# Tuning a minibinder against a HIT domain protein

The starting design is a 73-residue minibinder with three helices. It lays the first two against a HIT domain-containing protein from Acidihalobacter, covering part of a helix, a short stretch of strand and the surrounding loops. All structures and binding outcomes here come from computation, not from measurement.

Target sequence: MNAFTLDSRLAQDCHRMGRLPFSELLLMNNADYPWFILVPRTRETELYALEPALQAGLMTEVNRVAAFVKTACSQVEKLNVAAIGNIVRQLHVHVVGRHEKDPAWPGVVWGTTVRNTYTSEALARLRAQLHSAHLPGFTPLPD

Starting binder sequence: QSEEELEEEEERELAEGFLEFFEQQLEEAKKRGEKDMKEVARSFEKLMEQFSEEARKEMLKEMKRMEREFEKQ

This is the structural model for those sequences.
């Protein structure tokens, strides 16, 4: 693989969960939400500018992660999906599981303060669930 | 296993997922009655630049095989 460099702020704020055929899969280190981030391997900063194959591949991977969140996290009632990027310009797509009792409901999670981070045990359980989901082409990374 | 061997295995798995996705795009195009996938294939080829030269050669060979099967329809 040719080198792909993850933005340092994403690397600092997230656990690297693994690689998908078109994107890096991250978990935001905020345990109040099942909050994944997909980072497509591109220098483009906007979705509309992506090669058509990457647009389609990324959306497929976003949808696969969204389905995983909805089924693996029993409290999740709604998904929020967004590409924002006002601070971190590297293109990344959030997939966040939401429910009526989560701390930010009914507002958005972008820009909120982290209250709880993942324990080693909680992270390990989520990695195991993700592995068992058999997402096509997913290559887990050890923490 | 060395770090180099782990990276090669990881690359092979990513390449396999990439090719499976390309095959799915061809299958979906067949369902829509599309007859020409050259622009899509070119787009996939551009994305292959992220892979090593060895992987790209094998992937291109497989993609061309799939394209030929698509065109027989």

The middle of the interface is largely hydrophobic. Binder residues Phe18 and Phe21 on helix 1, with Phe44 and Leu47 on helix 2, gather around the target's Phe22 and the helix that carries Ala53. Polar contacts lie around them, involving the target's N-terminus, Arg19, Arg41, Glu51 and Thr139.

Each mutant below makes one swap in the binder and is compared with the parent sequence, meaning the best design up to that point.

## Leu14→Glu

What happens when a leucine on helix 1 becomes an acid? Leu14→Glu is predicted to diminish binding sharply. The leucine rests against the target's Met1, Arg19 and Leu20, whereas the mutant cannot be placed reliably on the target. A charged group is probably a poor substitute for that nonpolar packing, even with an arginine nearby.

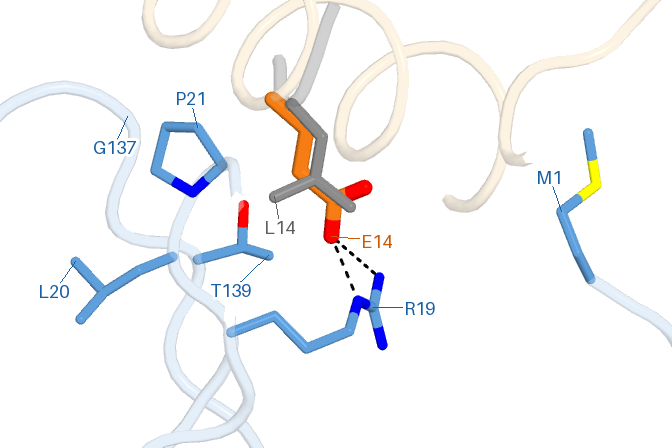
Leu14→Glu near target Met1, Arg19 and Leu20, with the old side chain in gray, the new one in orange and target residues in blue. In every panel, a dashed line is a polar contact in that particular model; the discussion ignores those that don't recur across predictions.

## Ser43→Tyr

How does an aromatic ring fare in place of a serine on helix 2? Ser43→Tyr comes out far behind in the prediction. The serine hydrogen-bonds to the target's Glu51 and the backbone of Ala53. No trustworthy binding arrangement emerges with tyrosine, which may be too large to sit so near the target's main chain.

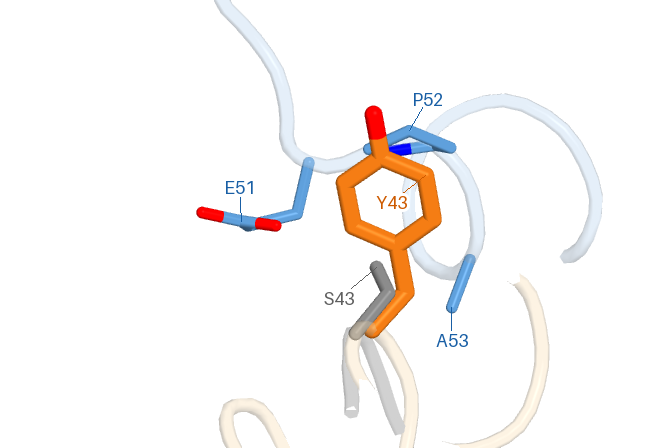
Ser43→Tyr, laid onto the parent's pose, beside target Glu51, Pro52 and Ala53.

## Glu10→Arg

What does reversing a charge on helix 1 do? Glu10→Arg leaves predicted binding about the same, and the parent sequence stays. Position 10 loses its salt bridge to the target's Arg19 but still touches Thr139. The binder's Glu7 pairs with Arg19 instead, perhaps compensating, while hydrogen bonds from binder Glu11 and Gln50 to the target's N-terminal backbone disappear.

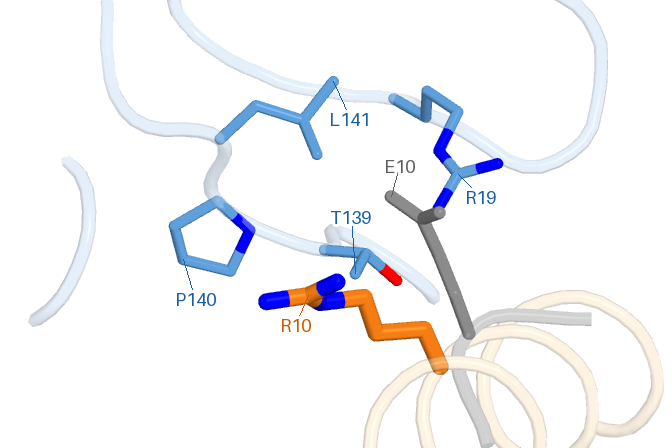
Glu10→Arg with target Arg19, Thr139, Pro140 and Leu141.

## Glu11→Asp

Does the length of the neighboring acid matter? The Glu11→Asp mutant is expected to be a weaker binder. Glutamate lies against the target's Met1 and hydrogen-bonds to its backbone. Aspartate has the same charge but less reach, and it is less comfortable in a helix. Either could contribute, though the mutant's placement is too uncertain to tell.

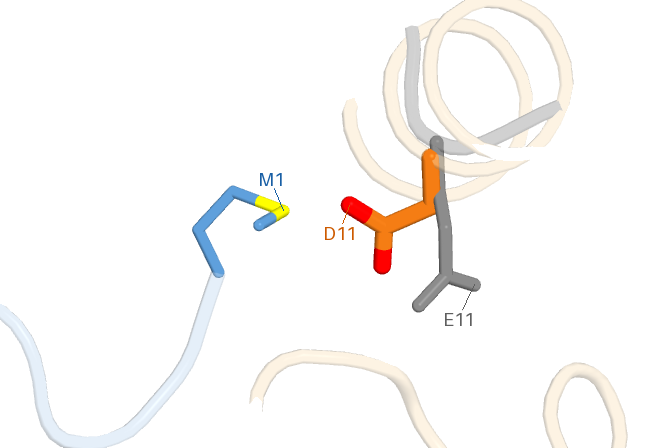
Glu11→Asp next to target Met1.

## Leu47→Phe

What about a larger hydrophobic residue on helix 2? Leu47→Phe is predicted to diminish binding greatly. Leucine nestles among the target's Phe22, Glu51, Ala53 and Leu54, and with phenylalanine there is no convincing fit to inspect. The likely explanation is shape: a broad, rigid ring need not fit where a branched chain does.

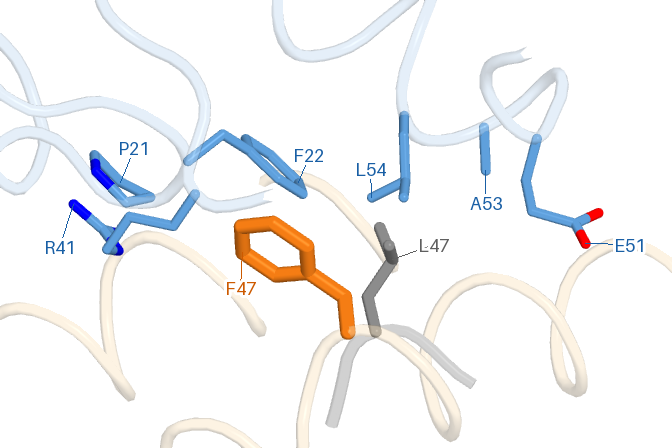
Leu47→Phe among target Phe22, Glu51, Ala53 and Leu54.

## Glu10→Asn

How does a neutral amide do at position 10? Glu10→Asn comes out ahead in the prediction and becomes the parent sequence. Asparagine gives up the salt bridge to the target's Arg19 and keeps contact with Thr139. Nearby, the binder's Leu14 gains packing against target Pro21 and Thr139, although binder Glu11 loses its hydrogen bond to Met1.

Arginine also removed the acid here, with no predicted benefit, so losing the negative charge is not the whole explanation. The smaller residue may let helix 1 settle more snugly.

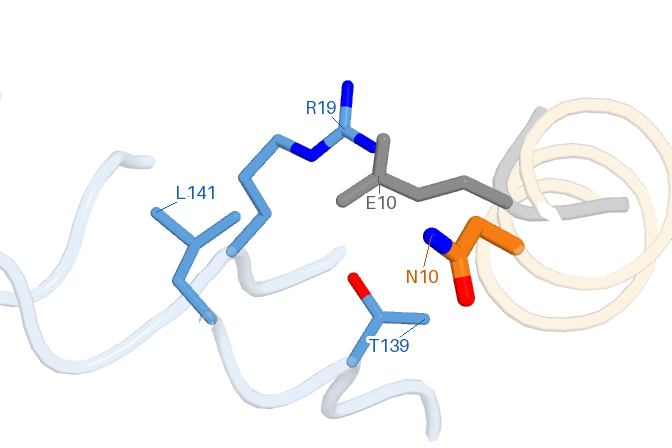
Glu10→Asn with target Arg19, Thr139 and Leu141.

## Leu14→Glu, with Asn10 in place

How does glutamate at position 14 behave in this new background? Leu14→Glu is again expected to give a weaker binder. This time its contacts can be read: a salt bridge to the target's Arg19 and a hydrogen bond to Thr139. These apparently do not repay the loss of leucine's packing against Met1, Leu20, Pro21 and Thr139.

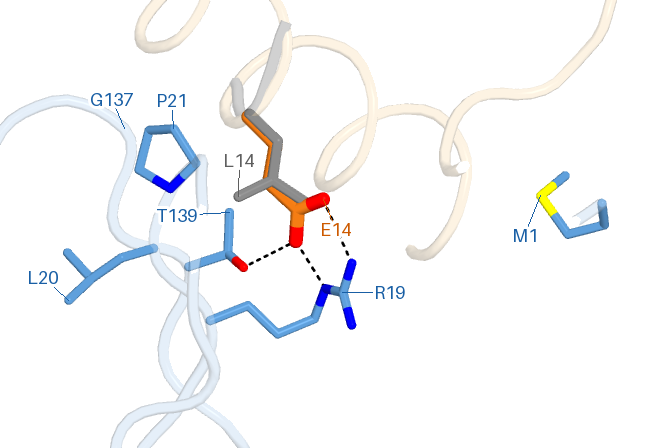
Leu14→Glu alongside target Arg19, Leu20, Pro21 and Thr139.

## Lys46→Ala

What follows from trimming a lysine on helix 2? Lys46→Ala comes out behind in the prediction. Lysine runs along the target's Glu51 and forms a salt bridge with it, while alanine only grazes that residue. This charge pair appears worth keeping, although the swap removes charge and packing together.

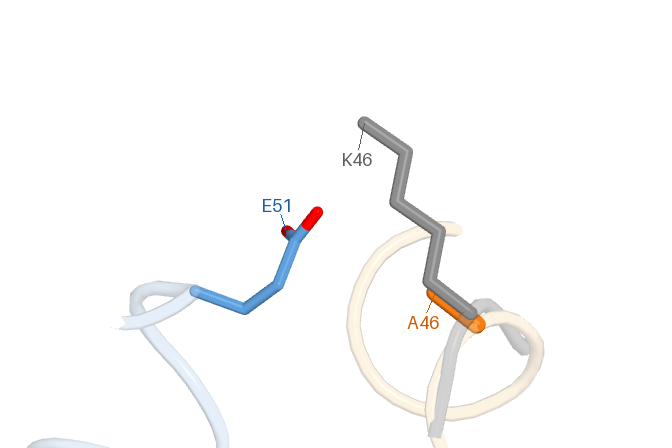
Lys46→Ala opposite target Glu51.

## Gln50→Gly

What if position 50 has no side chain? Gln50→Gly is expected to make a much weaker binder. At the end of helix 2, glutamine hydrogen-bonds to the target's Arg41, and its backbone bonds to that of Asn2. The mutant finds no well-defined position on the target. Glycine removes the amide, and its flexibility may also fray the helix end.

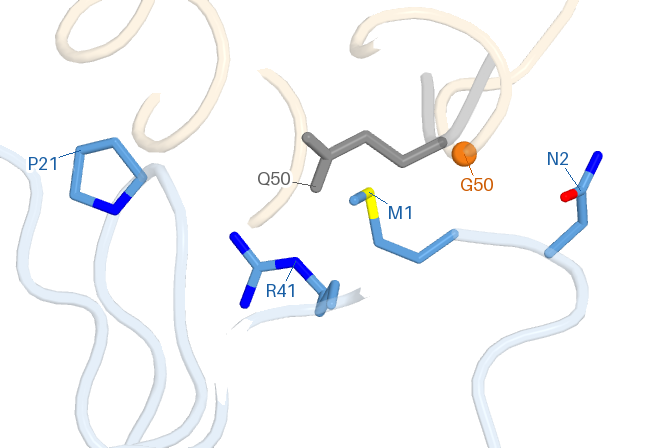
Gln50→Gly near target Met1, Asn2 and Arg41.

## Gln50→Met

And what if that side chain is similar in length but nonpolar? Gln50→Met is predicted to diminish binding. Methionine preserves the backbone bond to the target's Asn2 and leans on Met1 and Arg41, but the hydrogen bond to Arg41 is gone. Together with the glycine result, this suggests that glutamine's polar tip matters beyond the space it fills.

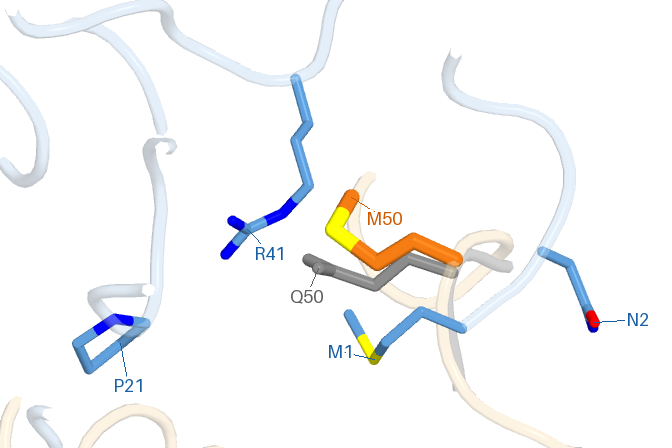
Gln50→Met near target Met1, Asn2 and Arg41.

## Leu47→Ala

How does position 47 respond to a smaller residue? In the prediction, Leu47→Ala comes out behind. Leucine's packing against the target's Phe22, Ala53 and Leu54 dwindles to a light touch on Ala53.

Contacts shift elsewhere too. Binder Glu13, Ser43 and Phe51 pick up interactions, but Lys46 loses its salt bridge and Leu14 loses contact with target Pro21 and Thr139. Since phenylalanine also falls short, leucine seems well matched to this space.

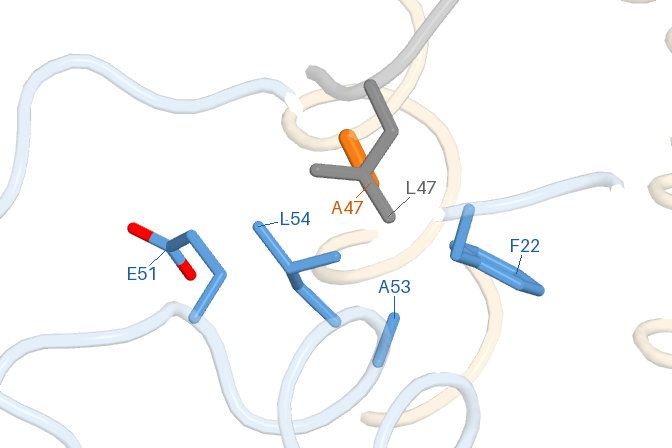
Leu47→Ala among target Phe22, Glu51, Ala53 and Leu54.

## Glu49→Trp

What does a bulky aromatic do near the end of helix 2? Glu49→Trp is predicted to boost binding substantially, and it joins Asn10 in the parent sequence. The glutamate engages the target's Asn2 only through its own backbone. Tryptophan trades that hydrogen bond for packing against Asn2 and Arg41.

An indole ring offers a broad face that suits the flat ends of asparagine and arginine side chains. The gain plausibly comes from putting an underused side-chain position to work.

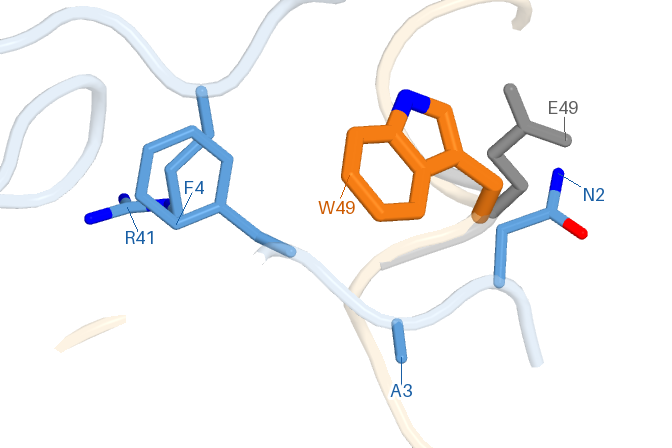
Glu49→Trp with target Asn2, Ala3, Phe4 and Arg41.

## Ser43→Asn

How does another polar residue compare with serine at position 43? The Ser43→Asn mutant is expected to be a far weaker binder. The hydrogen bonds to the target's Glu51 and the Ala53 backbone vanish, and asparagine merely brushes Pro52 and Ala53. Like tyrosine, it can form hydrogen bonds in principle, so the site probably depends on serine's small size and precise reach.

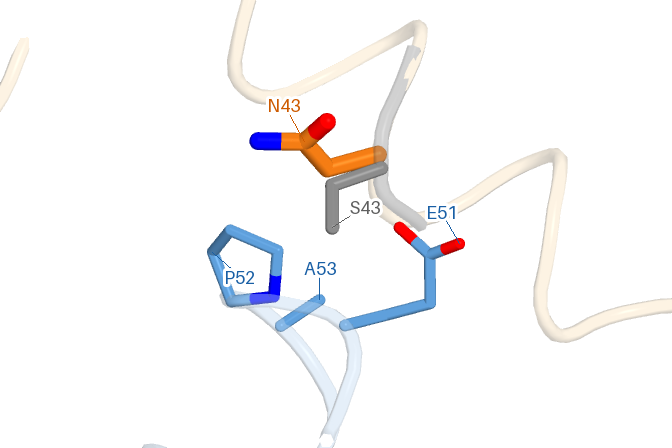
Ser43→Asn beside target Glu51, Pro52 and Ala53.

## Phe21→Tyr

What difference does a hydroxyl make to a ring on helix 1? Phe21→Tyr comes out a long way behind in the prediction. Phenylalanine sits against the target's Phe22, Ala56, Gly57 and Thr60. Tyrosine loses Ala56, touches Pro21 and hydrogen-bonds to Arg64, while binder Gln25 gains a bond to the target's Ala53 backbone.

These contacts alone do not explain so large a drop. The hydroxyl may be costly to take out of water, or it may nudge the ring from its preferred seat.

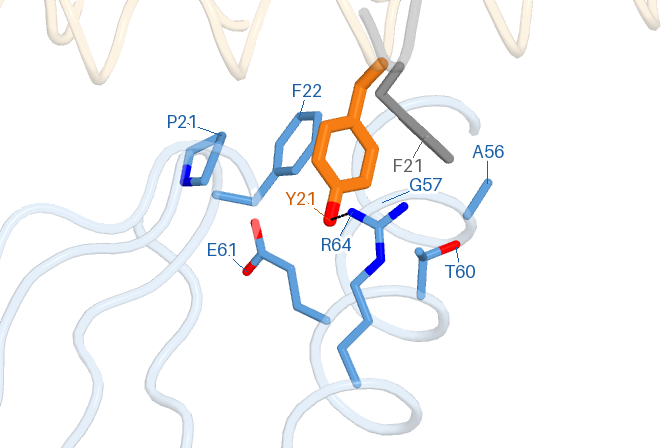
Phe21→Tyr with target Phe22, Ala56, Gly57, Thr60 and Arg64.

## Glu13→Ile

What happens when an acid on helix 1 turns hydrophobic? Glu13→Ile is predicted to boost binding and is carried forward with Asn10 and Trp49. In the parent, glutamate simply rests against the target's Thr139. Isoleucine keeps that contact and adds Gly137, and the binder's Trp49 also picks up target Ala3. A branched nonpolar side chain probably covers this loop better, since glycine leaves the backbone open to close approach.

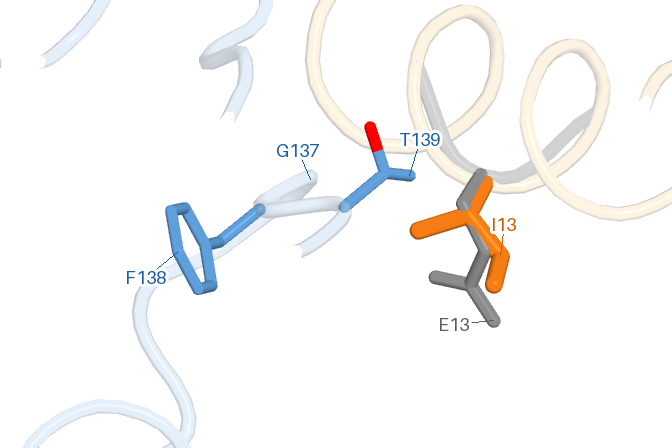
Glu13→Ile beside target Gly137, Phe138 and Thr139.

## Phe51→Tyr

What does an added hydroxyl do in the loop after helix 2? Phe51→Tyr comes out roughly level in the prediction and is not kept. The parent's phenylalanine has no lasting contact with the target. Tyrosine touches target Met1 and bonds through its backbone to Asn2, and binder Gln50 gains packing against Arg41. However, Trp49 loses the target's Ala3 and Phe4, so gains and losses may cancel.

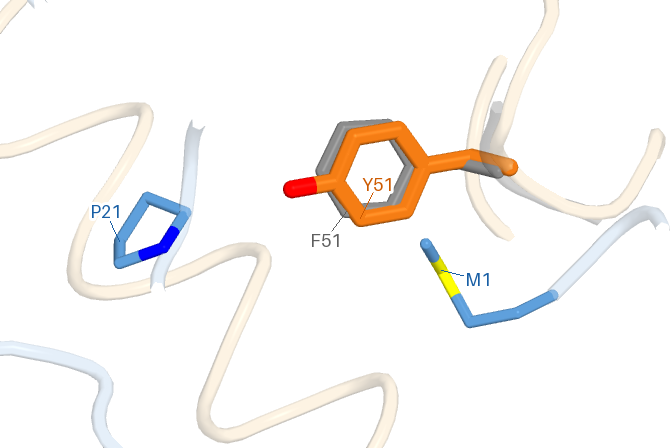
Phe51→Tyr near target Met1 and Pro21.

## Glu34→Val

How does replacing an acid with valine play out early in helix 2? Glu34→Val is expected to bind about as well as the parent sequence, which is retained. Neither residue makes a consistent contact with the target, so the new nonpolar surface presumably has nothing to engage.

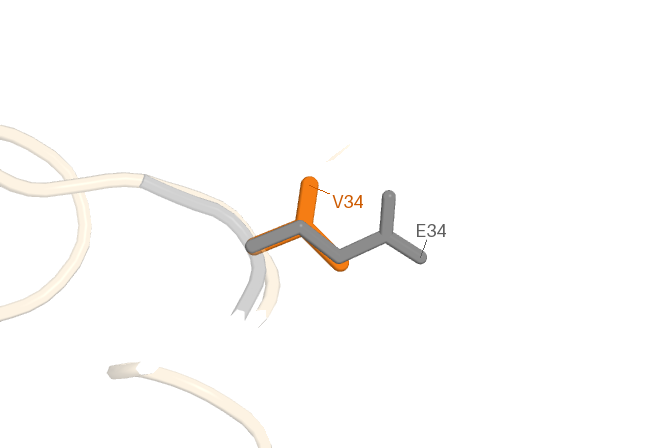
Glu34→Val, with no target residue close enough to draw.

## Glu20→Gln

Does neutralizing position 20 on helix 1 change anything? Glu20→Gln has little effect on predicted binding and is not adopted. Glutamate and glutamine both just skim the target's Pro136, which suggests that the charge matters little at this edge of the site.

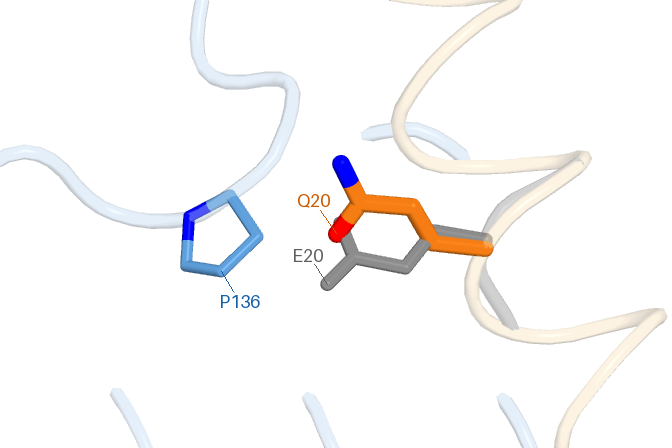
Glu20→Gln next to target Pro136.

## Lys72→Ala

What comes of shortening a lysine on helix 3? With Lys72→Ala the prediction is essentially unchanged, and the parent sequence stands. Neither side chain holds a contact with the target. The same swap carries a cost at Lys46, probably because that lysine has an acidic partner across the interface.

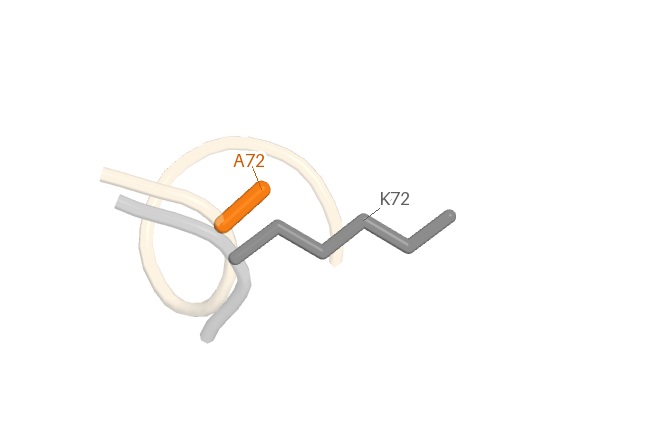
Lys72→Ala, with no target residue within drawing distance.

## Glu10→Asn/Glu13→Ile/Glu49→Trp

The best design overall carries Glu10→Asn/Glu13→Ile/Glu49→Trp. It is expected to be a much stronger binder than the starting design, and its interface is modelled with confidence.

Final binder sequence: QSEEELEEENERILAEGFLEFFEQQLEEAKKRGEKDMKEVARSFEKLMWQFSEEARKEMLKEMKRMEREFEKQ

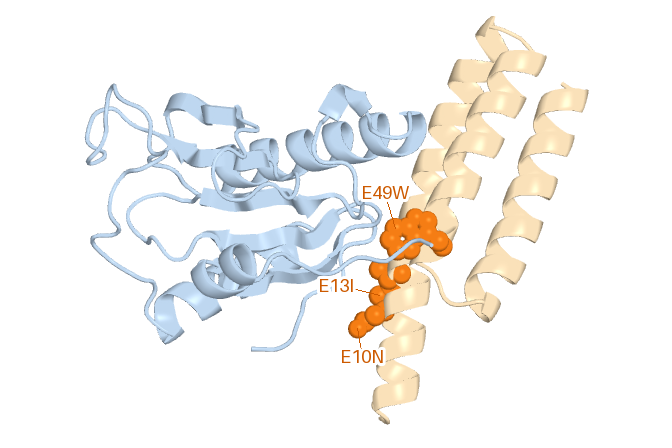
The whole final complex, with the target in pale blue, the binder in pale orange and the side chains changed by Glu10→Asn/Glu13→Ile/Glu49→Trp as orange spheres.

## What this target wants from a binder

The predictions favor a closely fitted hydrophobic center. On the binder, that means leucine at 47 against the target's Phe22, Ala53 and Leu54, phenylalanine at 21 against the target helix, and leucine at 14 along Arg19, Leu20 and Pro21. Binder Phe18 and Phe44 also meet the target's Phe22, though no mutant tests them.

Around that center, they favor specific polar partners on helix 2: a small serine at 43 for the target's Glu51 and Ala53 backbone, lysine at 46 for Glu51, and glutamine at 50 for Arg41. The predicted gains lie along the target's loops. Tryptophan at binder position 49 covers Asn2, Ala3, Phe4 and Arg41, while isoleucine at 13 and a compact, neutral asparagine at 10 meet the loop around Thr139.

The predictions argue against an acid at binder position 14, larger residues at 43, a ring or a bare methyl at 47, and a hydroxyl on the ring at 21. They also disfavor shortening Glu11 or Lys46 and removing the amide of Gln50. The swaps tried at 20, 34, 51 and 72 make little difference. A new hydrogen bond or salt bridge is not enough to recommend a swap here: at both 14 and 21, the predictions prefer the original nonpolar fit.